Substitutions in a nanobody against L-dopachrome isomerase from Acari

Target, L-dopachrome isomerase: MPVFVVNTNVKDVPKDFKQLATEAVAKSLGKPVSYVAVQVNAGQNLSFGGTDEPAALCDLTSIGALSVESNKKHSKALMNLLEKQLGVSSQRVYISFHNLNKADIGFSGTTFDDLM

Starting nanobody (VHH): QVQLVESGGRLVQTGGSLRLSCAASGDIRSLNEMGWFRQAPGKEREFVAAILLDTGRTYYADSVAGRFTISRDNAKNTVALQMNSLKPEDTAIYYCAAPPRRPLPDDDMYWGQGTQVTVSS

Modelled complex:
Amino acid sequence: MPVFVVNTNVKDVPKDFKQLATEAVAKSLGKPVSYVAVQVNAGQNLSFGGTDEPAALCDLTSIGALSVESNKKHSKALMNLLEKQLGVSSQRVYISFHNLNKADIGFSGTTFDDLM
Amino acid sequence: QVQLVESGGRLVQTGGSLRLSCAASGDIRSLNEMGWFRQAPGKEREFVAAILLDTGRTYYADSVAGRFTISRDNAKNTVALQMNSLKPEDTAIYYCAAPPRRPLPDDDMYWGQGTQVTVSS
Repeated sequence: MPVFVVNTNVKDVPKDFKQLATEAVAKSLGKPVSYVAVQVNAGQNLSFGGTDEPAALCDLTSIGALSVESNKKHSKALMNLLEKQLGVSSQRVYISFHNLNKADIGFSGTTFDDLM
Repeated sequence: QVQLVESGGRLVQTGGSLRLSCAASGDIRSLNEMGWFRQAPGKEREFVAAILLDTGRTYYADSVAGRFTISRDNAKNTVALQMNSLKPEDTAIYYCAAPPRRPLPDDDMYWGQGTQVTVSS
């Protein structure tokens, strides 16, 4: 169920960015591509370090696959994606990692803790 | 229940080609994705390739991009992995995997039994 949210002041996001981000998240977390959700909020009113140069504020939410060691890998992979596709330097990206319990995520009218 | 059966794993020489096949049976309408993972001795299982069954869109690990091709046949119950330009580091047990449309509690998938691919130097 991974969810990757990107908030950026970059206005022109490639048409295939959501698909490329889906691949990057799935590969890095070892999750099925069909379980990944990606949201991109382009053209946002944000600053980083007091300037309006290209930047991104991101959230990565998952049930597991997030840890001290694995988050270093995810940070590298996702920041490479953002630099290649959006032109945002890794020095101007924050990624917040949210490792949730199965009971903390709703799906199909219930929680993941209650899925069969 | 979904059953996945791989076939086609064997010994090949470096630079060779091999085609793996995976047949799905049972509740195949519950599937949205099929793919391949591999596990080499002493290593973690790793993603190789996937195909979305509704759209035909494909995804590949960086280590195999340009060398491997995943495809589905007309019946959409079988996926294949064409492996070209094989290297010794491609040696692994290859598993067919299919995540159901309705996620299992731990995002788990249906798994096949695996088929051994060995690439000799």

Numbering is sequential along each chain, not by an antibody scheme. All structures and binding outcomes here are computational estimates, and none has been measured.

The site centers on target residues K31 to Y35, where a loop runs into a helix. The nanobody meets this stretch with E33 of CDR1, L52 of CDR2 and much of CDR3. On one side, binder Y59 and D62 reach target E23 and K27. On the other, CDR3 extends to target F107, F112, L115 and M116. Each design is made from the best so far, called the parent, and compared with it. Substitutions are always in the binder.

Design 1. With L52V in CDR2 and P103T and L104W in CDR3, predicted binding is far weaker. In the parent, L52 rests on target S34, P103 sits against target Y35, F107 and F112, and L104 only grazes the surface. The variant has no reliable pose. Losing the fit between proline and the aromatic rings is a plausible cause, but the three substitutions cannot be separated.

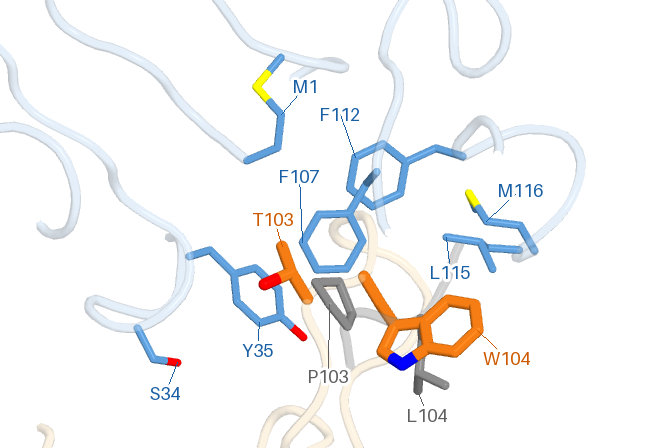
P103T and L104W near target Y35, F107, F112 and M116, with old side chains gray, new ones orange and target residues blue. Throughout, dashed lines are the polar contacts of just the one model drawn; the discussion ignores those that don't recur across predictions.

Design 2. D106G in CDR3 is predicted to be deleterious. The aspartate lies just within reach of target K31 and K102, while glycine keeps no stable contact, although binder P105 now meets target F112. An acid near two lysines may help even without close contact, and glycine may also loosen the loop.

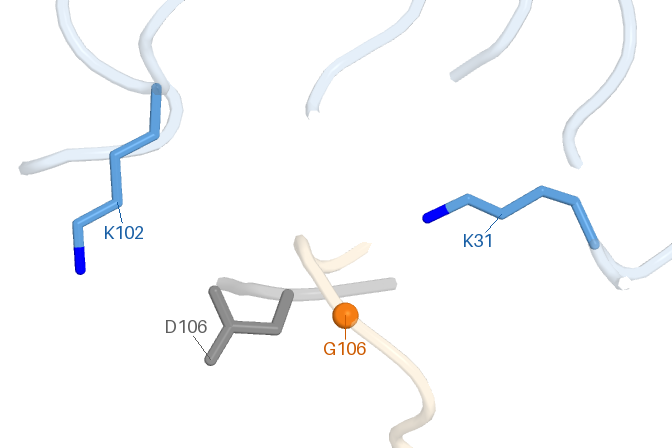
D106G with target K31 and K102.

Design 3. E33V in CDR1 is combined with D107A and M109Y in CDR3, and computed binding goes down. Valine still touches target S34 but cannot make the glutamate's hydrogen bonds to that serine and to the backbone of target V33 and S34. Alanine gives up all the contacts of D107, including a salt bridge to target K31. Tyrosine lies on target P32 as methionine did. The lost polar bonds probably outweigh the new contacts made by binder R102 and L104.

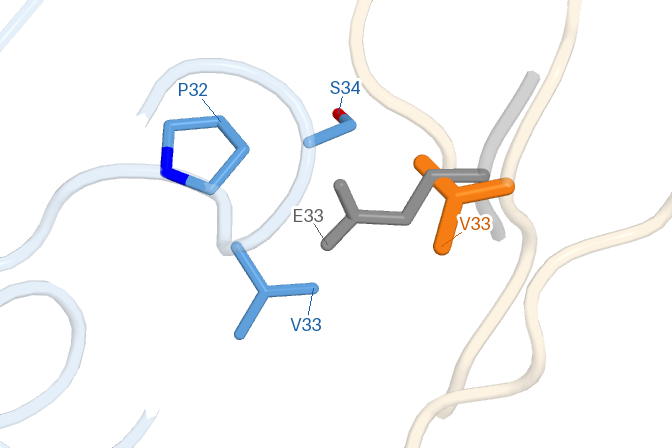
E33V beside target P32, V33 and S34.

Design 4. E33M alone makes the nanobody far less likely to bind, by the model, and leaves its placement uncertain. Methionine has roughly the reach of glutamate but no carboxylate to accept hydrogen bonds from target V33 and S34. Backbone amides near the start of a helix often favor an acidic partner, which suggests that size alone is not enough here.

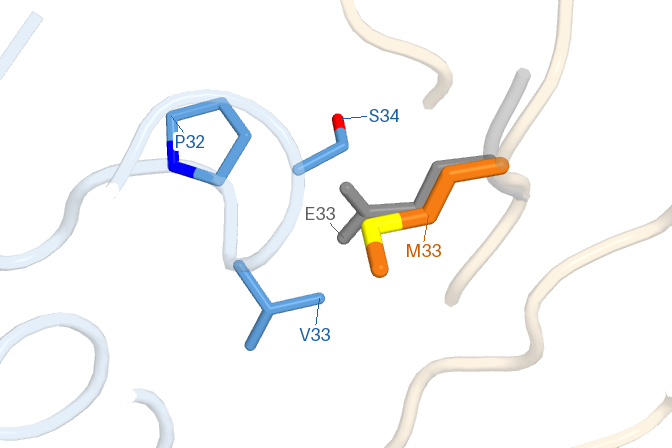
E33M laid onto the parent's pose, with target P32, V33 and S34.

Design 5. The variant carrying Y59M in CDR2 with R102Q and P105L in CDR3 is predicted to bind worse. M59 keeps contact with target E23 and V33, and L105 reaches target K102 as well as M116. Q102 lies on target F107, giving up the arginine's hydrogen bond to target S108 and contact with L115. Elsewhere, binder L52 meets target V33 and binder R57 pairs with target E23, while binder E33 and D107 lose some packing. These mixed changes point to no single cause.

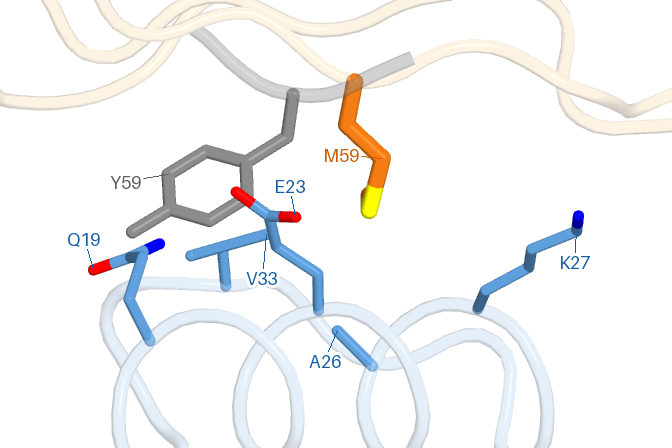
Y59M among target Q19, E23, K27 and V33.

Design 6. P103K in CDR3 sends computed binding sharply down. The parent's proline nestles against target Y35, F107 and F112, whereas the lysine variant cannot be placed with confidence. A flexible, charged chain is probably a poor match for this aromatic patch, and it removes proline's restraint on the loop.

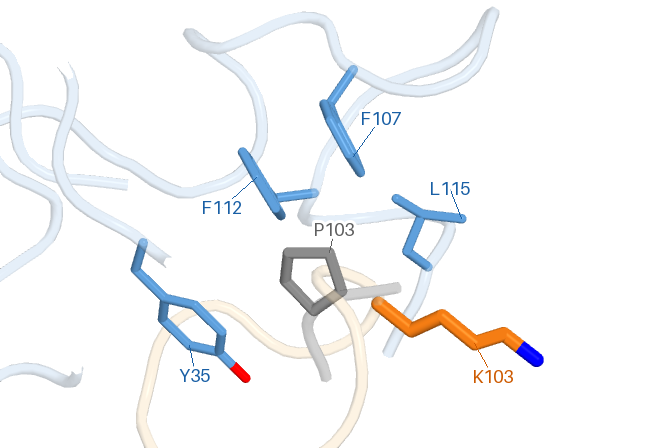
P103K with target Y35, F107, F112 and L115.

Design 7. Together, the CDR3 substitutions P103R, D106E and D107Y are predicted to be strongly deleterious. No dependable pose emerges. Position 106 stays acidic, but the proline on the aromatic patch is gone, as is the charge that pairs D107 with target K31. Either loss could contribute.

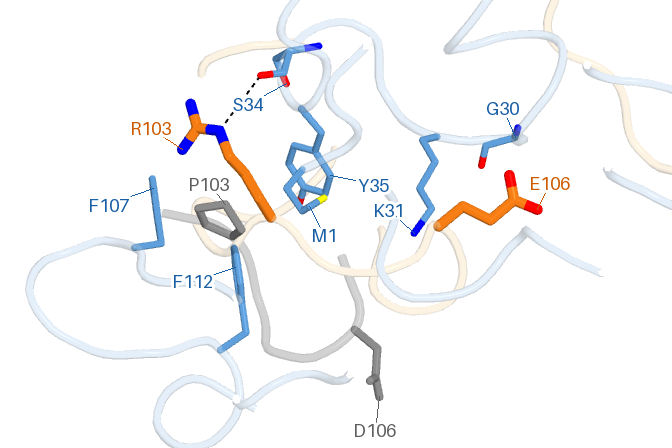
P103R and D106E near target K31, Y35, F107 and F112.

Design 8. With P103I, the nanobody is predicted to bind far worse, and its position on the target is unresolved. Isoleucine is nonpolar and might be expected to suit target Y35, F107 and F112. Since it fares as poorly as lysine, the likely requirement is proline's compact ring or the backbone shape it imposes.

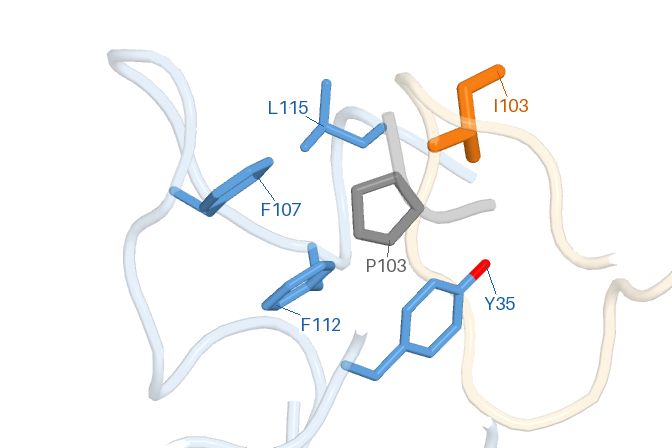
P103I with target Y35, F107, F112 and L115.

Design 9. Y59F in CDR2 is predicted to be neutral. Phenylalanine lies against target E23 and V33 just as tyrosine does, so the hydroxyl appears to add little. The starting nanobody remains the parent.

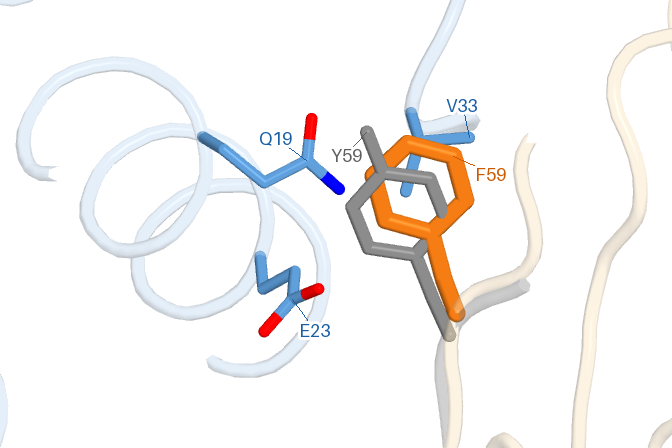
Y59F beside target Q19, E23 and V33.

Design 10. R57S in CDR2 joins P100I and D107Y in CDR3, and predicted binding is much weaker. In the parent, R57 only brushes target Q19, the P100 backbone hydrogen-bonds to target Y35, and D107 pairs with target K31. The variant gives no trustworthy pose to compare. It shares D107Y with design 7, which casts suspicion on that substitution without isolating it.

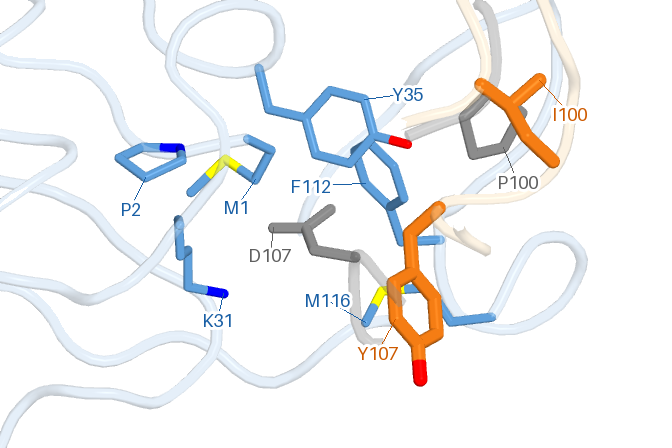
D107Y and P100I near target M1, K31 and Y35.

Design 11. With Y59V in CDR2 and L104R and P105M in CDR3, predicted binding is stronger. The smaller V59 stays on target E23, R104 skims target L115 and M116, and M105 keeps the contact with target M116. Binder R57 gains a salt bridge to target E23, and binder F37 and L52 meet target G30 and V33, respectively. Target K31 now pairs with binder D106 in place of D107. The interface may be settling into a better fit, but the R57 and L52 contacts also appear in design 5 and cannot alone explain the gain. All three substitutions carry forward in the new parent.

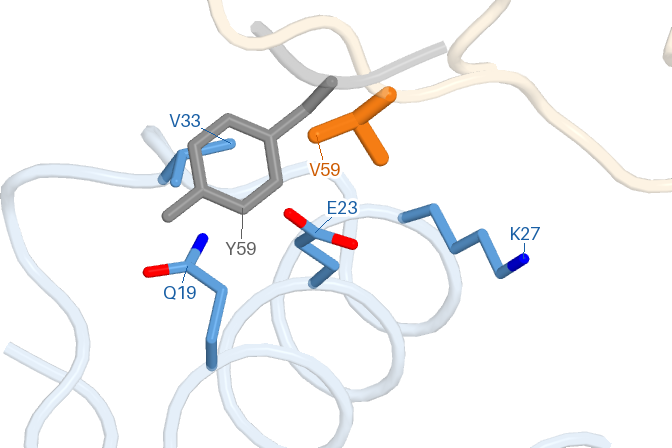
Y59V among target Q19, E23, K27 and V33.

Design 12. V59F in CDR2, with P99L and D106G in CDR3, lowers computed binding greatly. The pose shifts, with F59 spreading over target Q19, T22, E23 and V33 and L99 staying on target P32 and Y35. Glycine loses the aspartate's salt bridge to target K31 and its packing against target I63 and F112. The bonds from binder R57 to target E23 and from binder P100 to target Y35 also disappear. Broader packing seems not to repay these losses.

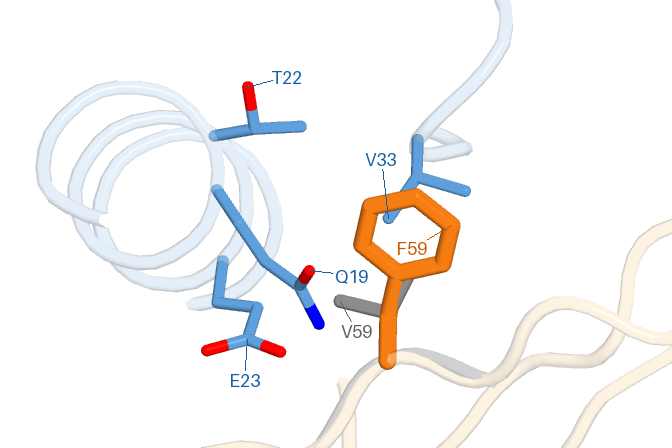
V59F with target Q19, T22, E23 and V33, the parent laid onto the new pose.

Design 13. A50I in CDR2 plus M105L and D106K in CDR3 gives a nanobody that the model finds far less likely to bind. I50 makes fuller contact with target V33, and L105 and K106 both form backbone hydrogen bonds with target L115. However, the salt bridge from position 106 to target K31 is gone, and binder F37 leaves target G30. Reversing a charge near the target's lysines is a plausible cause, though it is not tested alone.

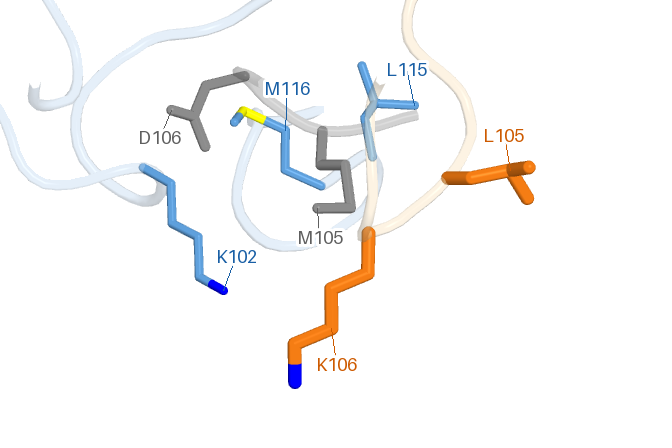
D106K and M105L with target K102, L115 and M116, the parent laid onto the new pose.

Design 14. The CDR3 set P99W, D106E and D108Y is predicted to bind much worse. W99 covers target P32, S34 and Y35, and Y108 reaches target Y35, F107, F112 and L115. E106 holds no lasting contact despite keeping its charge, and the pose shifts, taking binder V59 off target E23. The large rings may gain their contacts by displacing the rest of the interface.

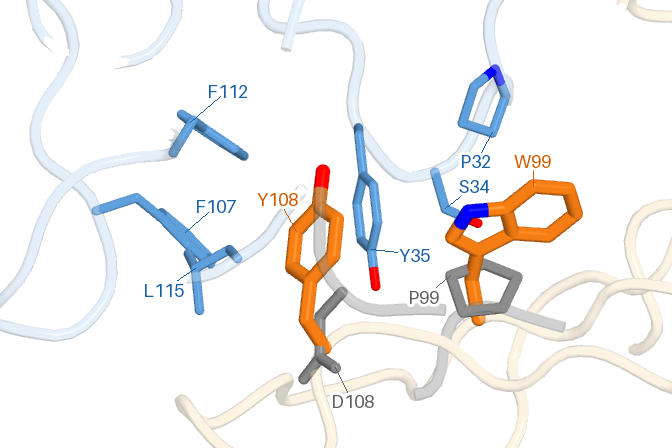
P99W and D108Y with target P32, Y35, F107 and F112, the parent laid onto the new pose.

Design 15. E33D in CDR1, with R104N and D108Q in CDR3, is predicted to be highly deleterious, and no clear pose results. The parent's R104 and D108 make only marginal contact, so E33D is the likeliest cause, although it is not isolated. Aspartate is one methylene shorter than glutamate and may fall short of the backbone of target V33 and S34.

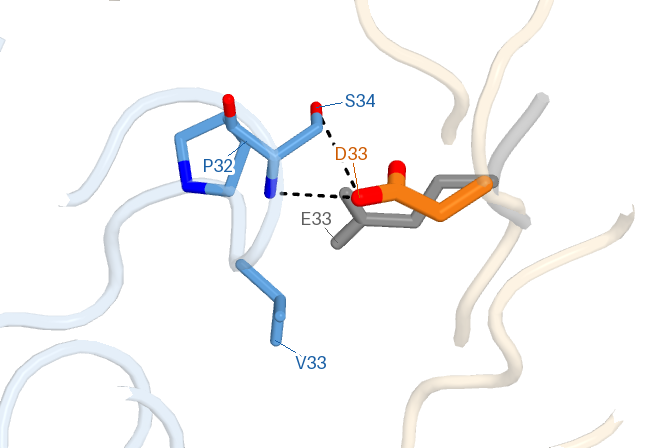
E33D beside target P32, V33 and S34.

Design 16. After E33R alone, computed binding drops steeply and the model cannot settle on a placement. Arginine puts a long, positive hydrogen-bond donor where glutamate accepts bonds from target V33 and S34. Together with the valine, methionine and aspartate variants, this suggests that the site needs a carboxylate at glutamate's reach.

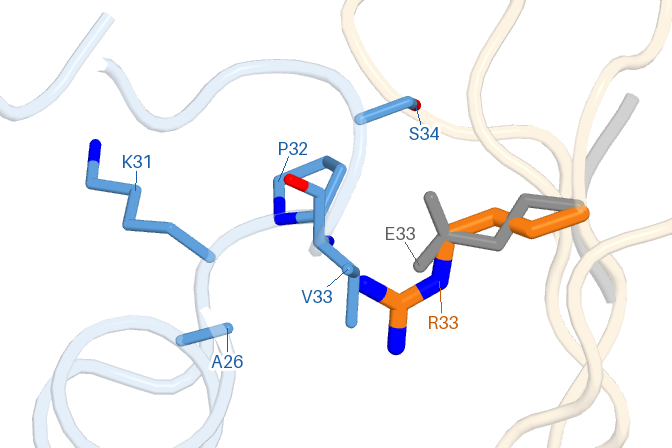
E33R laid onto the parent's pose, with target K31, P32, V33 and S34.

Design 17. P99R, D106K and D108E, all in CDR3, leave predicted binding far weaker. The variant's contacts are too uncertain to read. In the parent, P99 lies on target P32 and Y35 and D106 pairs with target K31. Two new positive charges near that lysine could be unfavorable, while D108E is chemically the mildest change.

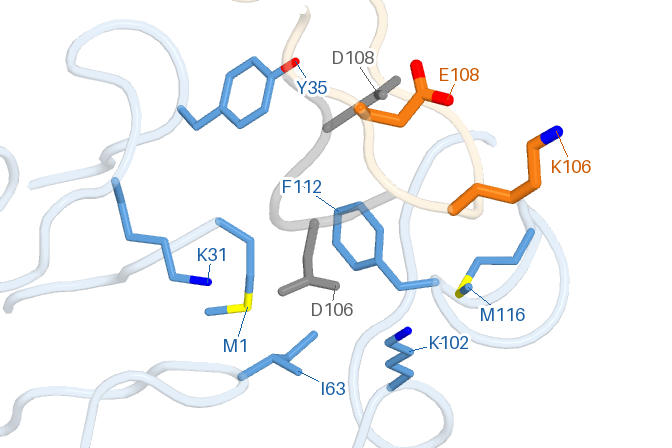
D106K and D108E laid onto the parent's pose, near target K31, Y35, I63, K102 and F112.

Design 18. P100I alone is predicted to bind worse. The hydrogen bond from this CDR3 position to target Y35 comes from the backbone and survives, so the contacts do not explain the decline. Proline may help by holding the loop in shape.

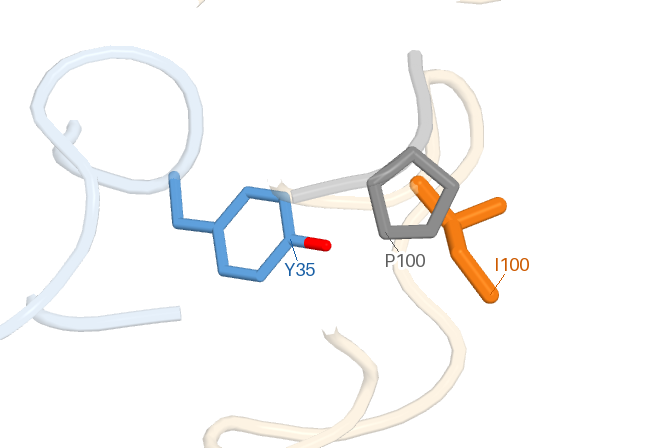
P100I with target Y35.

Design 19. With D108W in CDR3, computed binding goes up by a large margin. The aspartate hardly reaches target Y35, whereas tryptophan lies against target K31 and P32 and hydrogen-bonds to the backbone of target G30. An indole offers both a broad nonpolar face and a hydrogen-bond donor, which probably suits this loop. Binder F47 also meets target G30, and binder D107 regains its salt bridge to target K31, while binder M109 leaves target P32. The substitution is kept.

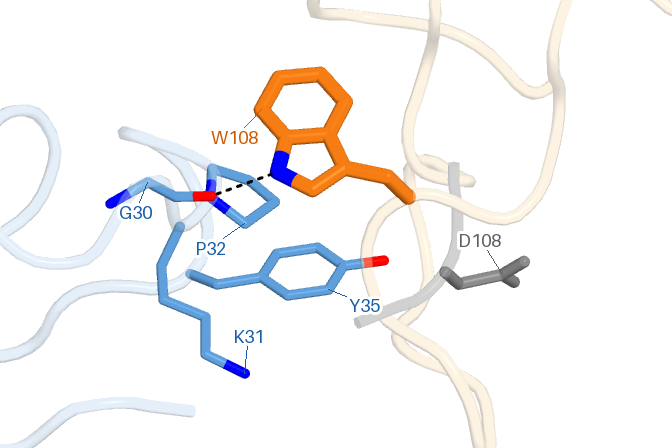
D108W with target G30, K31, P32 and Y35.

The best design overall is design 19, which carries Y59V, L104R, P105M and D108W. It is predicted to bind far better than the starting nanobody, and its interface is modelled with confidence.

Final nanobody: QVQLVESGGRLVQTGGSLRLSCAASGDIRSLNEMGWFRQAPGKEREFVAAILLDTGRTVYADSVAGRFTISRDNAKNTVALQMNSLKPEDTAIYYCAAPPRRPRMDDWMYWGQGTQVTVSS

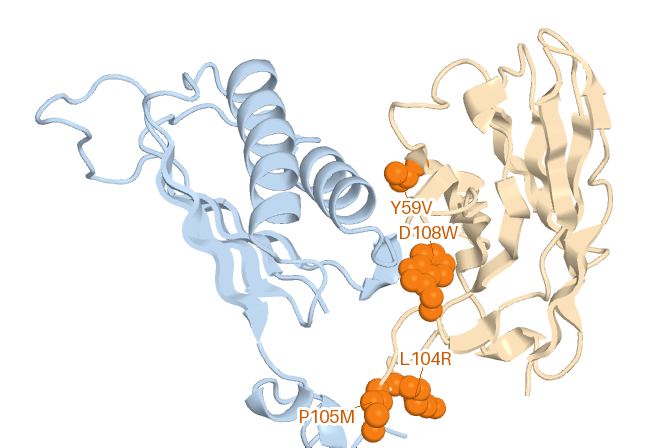
The whole final complex, with the target pale blue, the binder pale orange and the side chains that differ from the start as orange spheres.

The predictions favor a binder built around target G30 to Y35. Glutamate at binder position 33 hydrogen-bonds to target V33 and S34, and tryptophan at binder position 108 covers the loop just before them. Proline is favored at binder position 103, against target Y35, F107 and F112, and less strongly at 100. Binder P99 lies on target P32 and Y35, though it is only ever replaced alongside other residues. Aspartates at binder positions 106 and 107 suit the nearby lysines, pairing in the final model with target K102 and K31, respectively.

The edges appear more tolerant. Binder position 59 accepts tyrosine or phenylalanine, and valine is favored in combination with R104 and M105, which lie along the target's C-terminal end. Framework residues F47 and D62 of the binder meet target K27, but no substitution tests them.

The predictions argue against replacing binder E33 or P103, even with a residue of similar size or polarity, and against removing the acid at 106. With less certainty, they also disfavor losing the acid at 107, adding positive charge near target K31 and enlarging binder position 99. Extra packing tends to help predicted binding only when the central hydrogen bonds and the pairing with the target's lysines are preserved.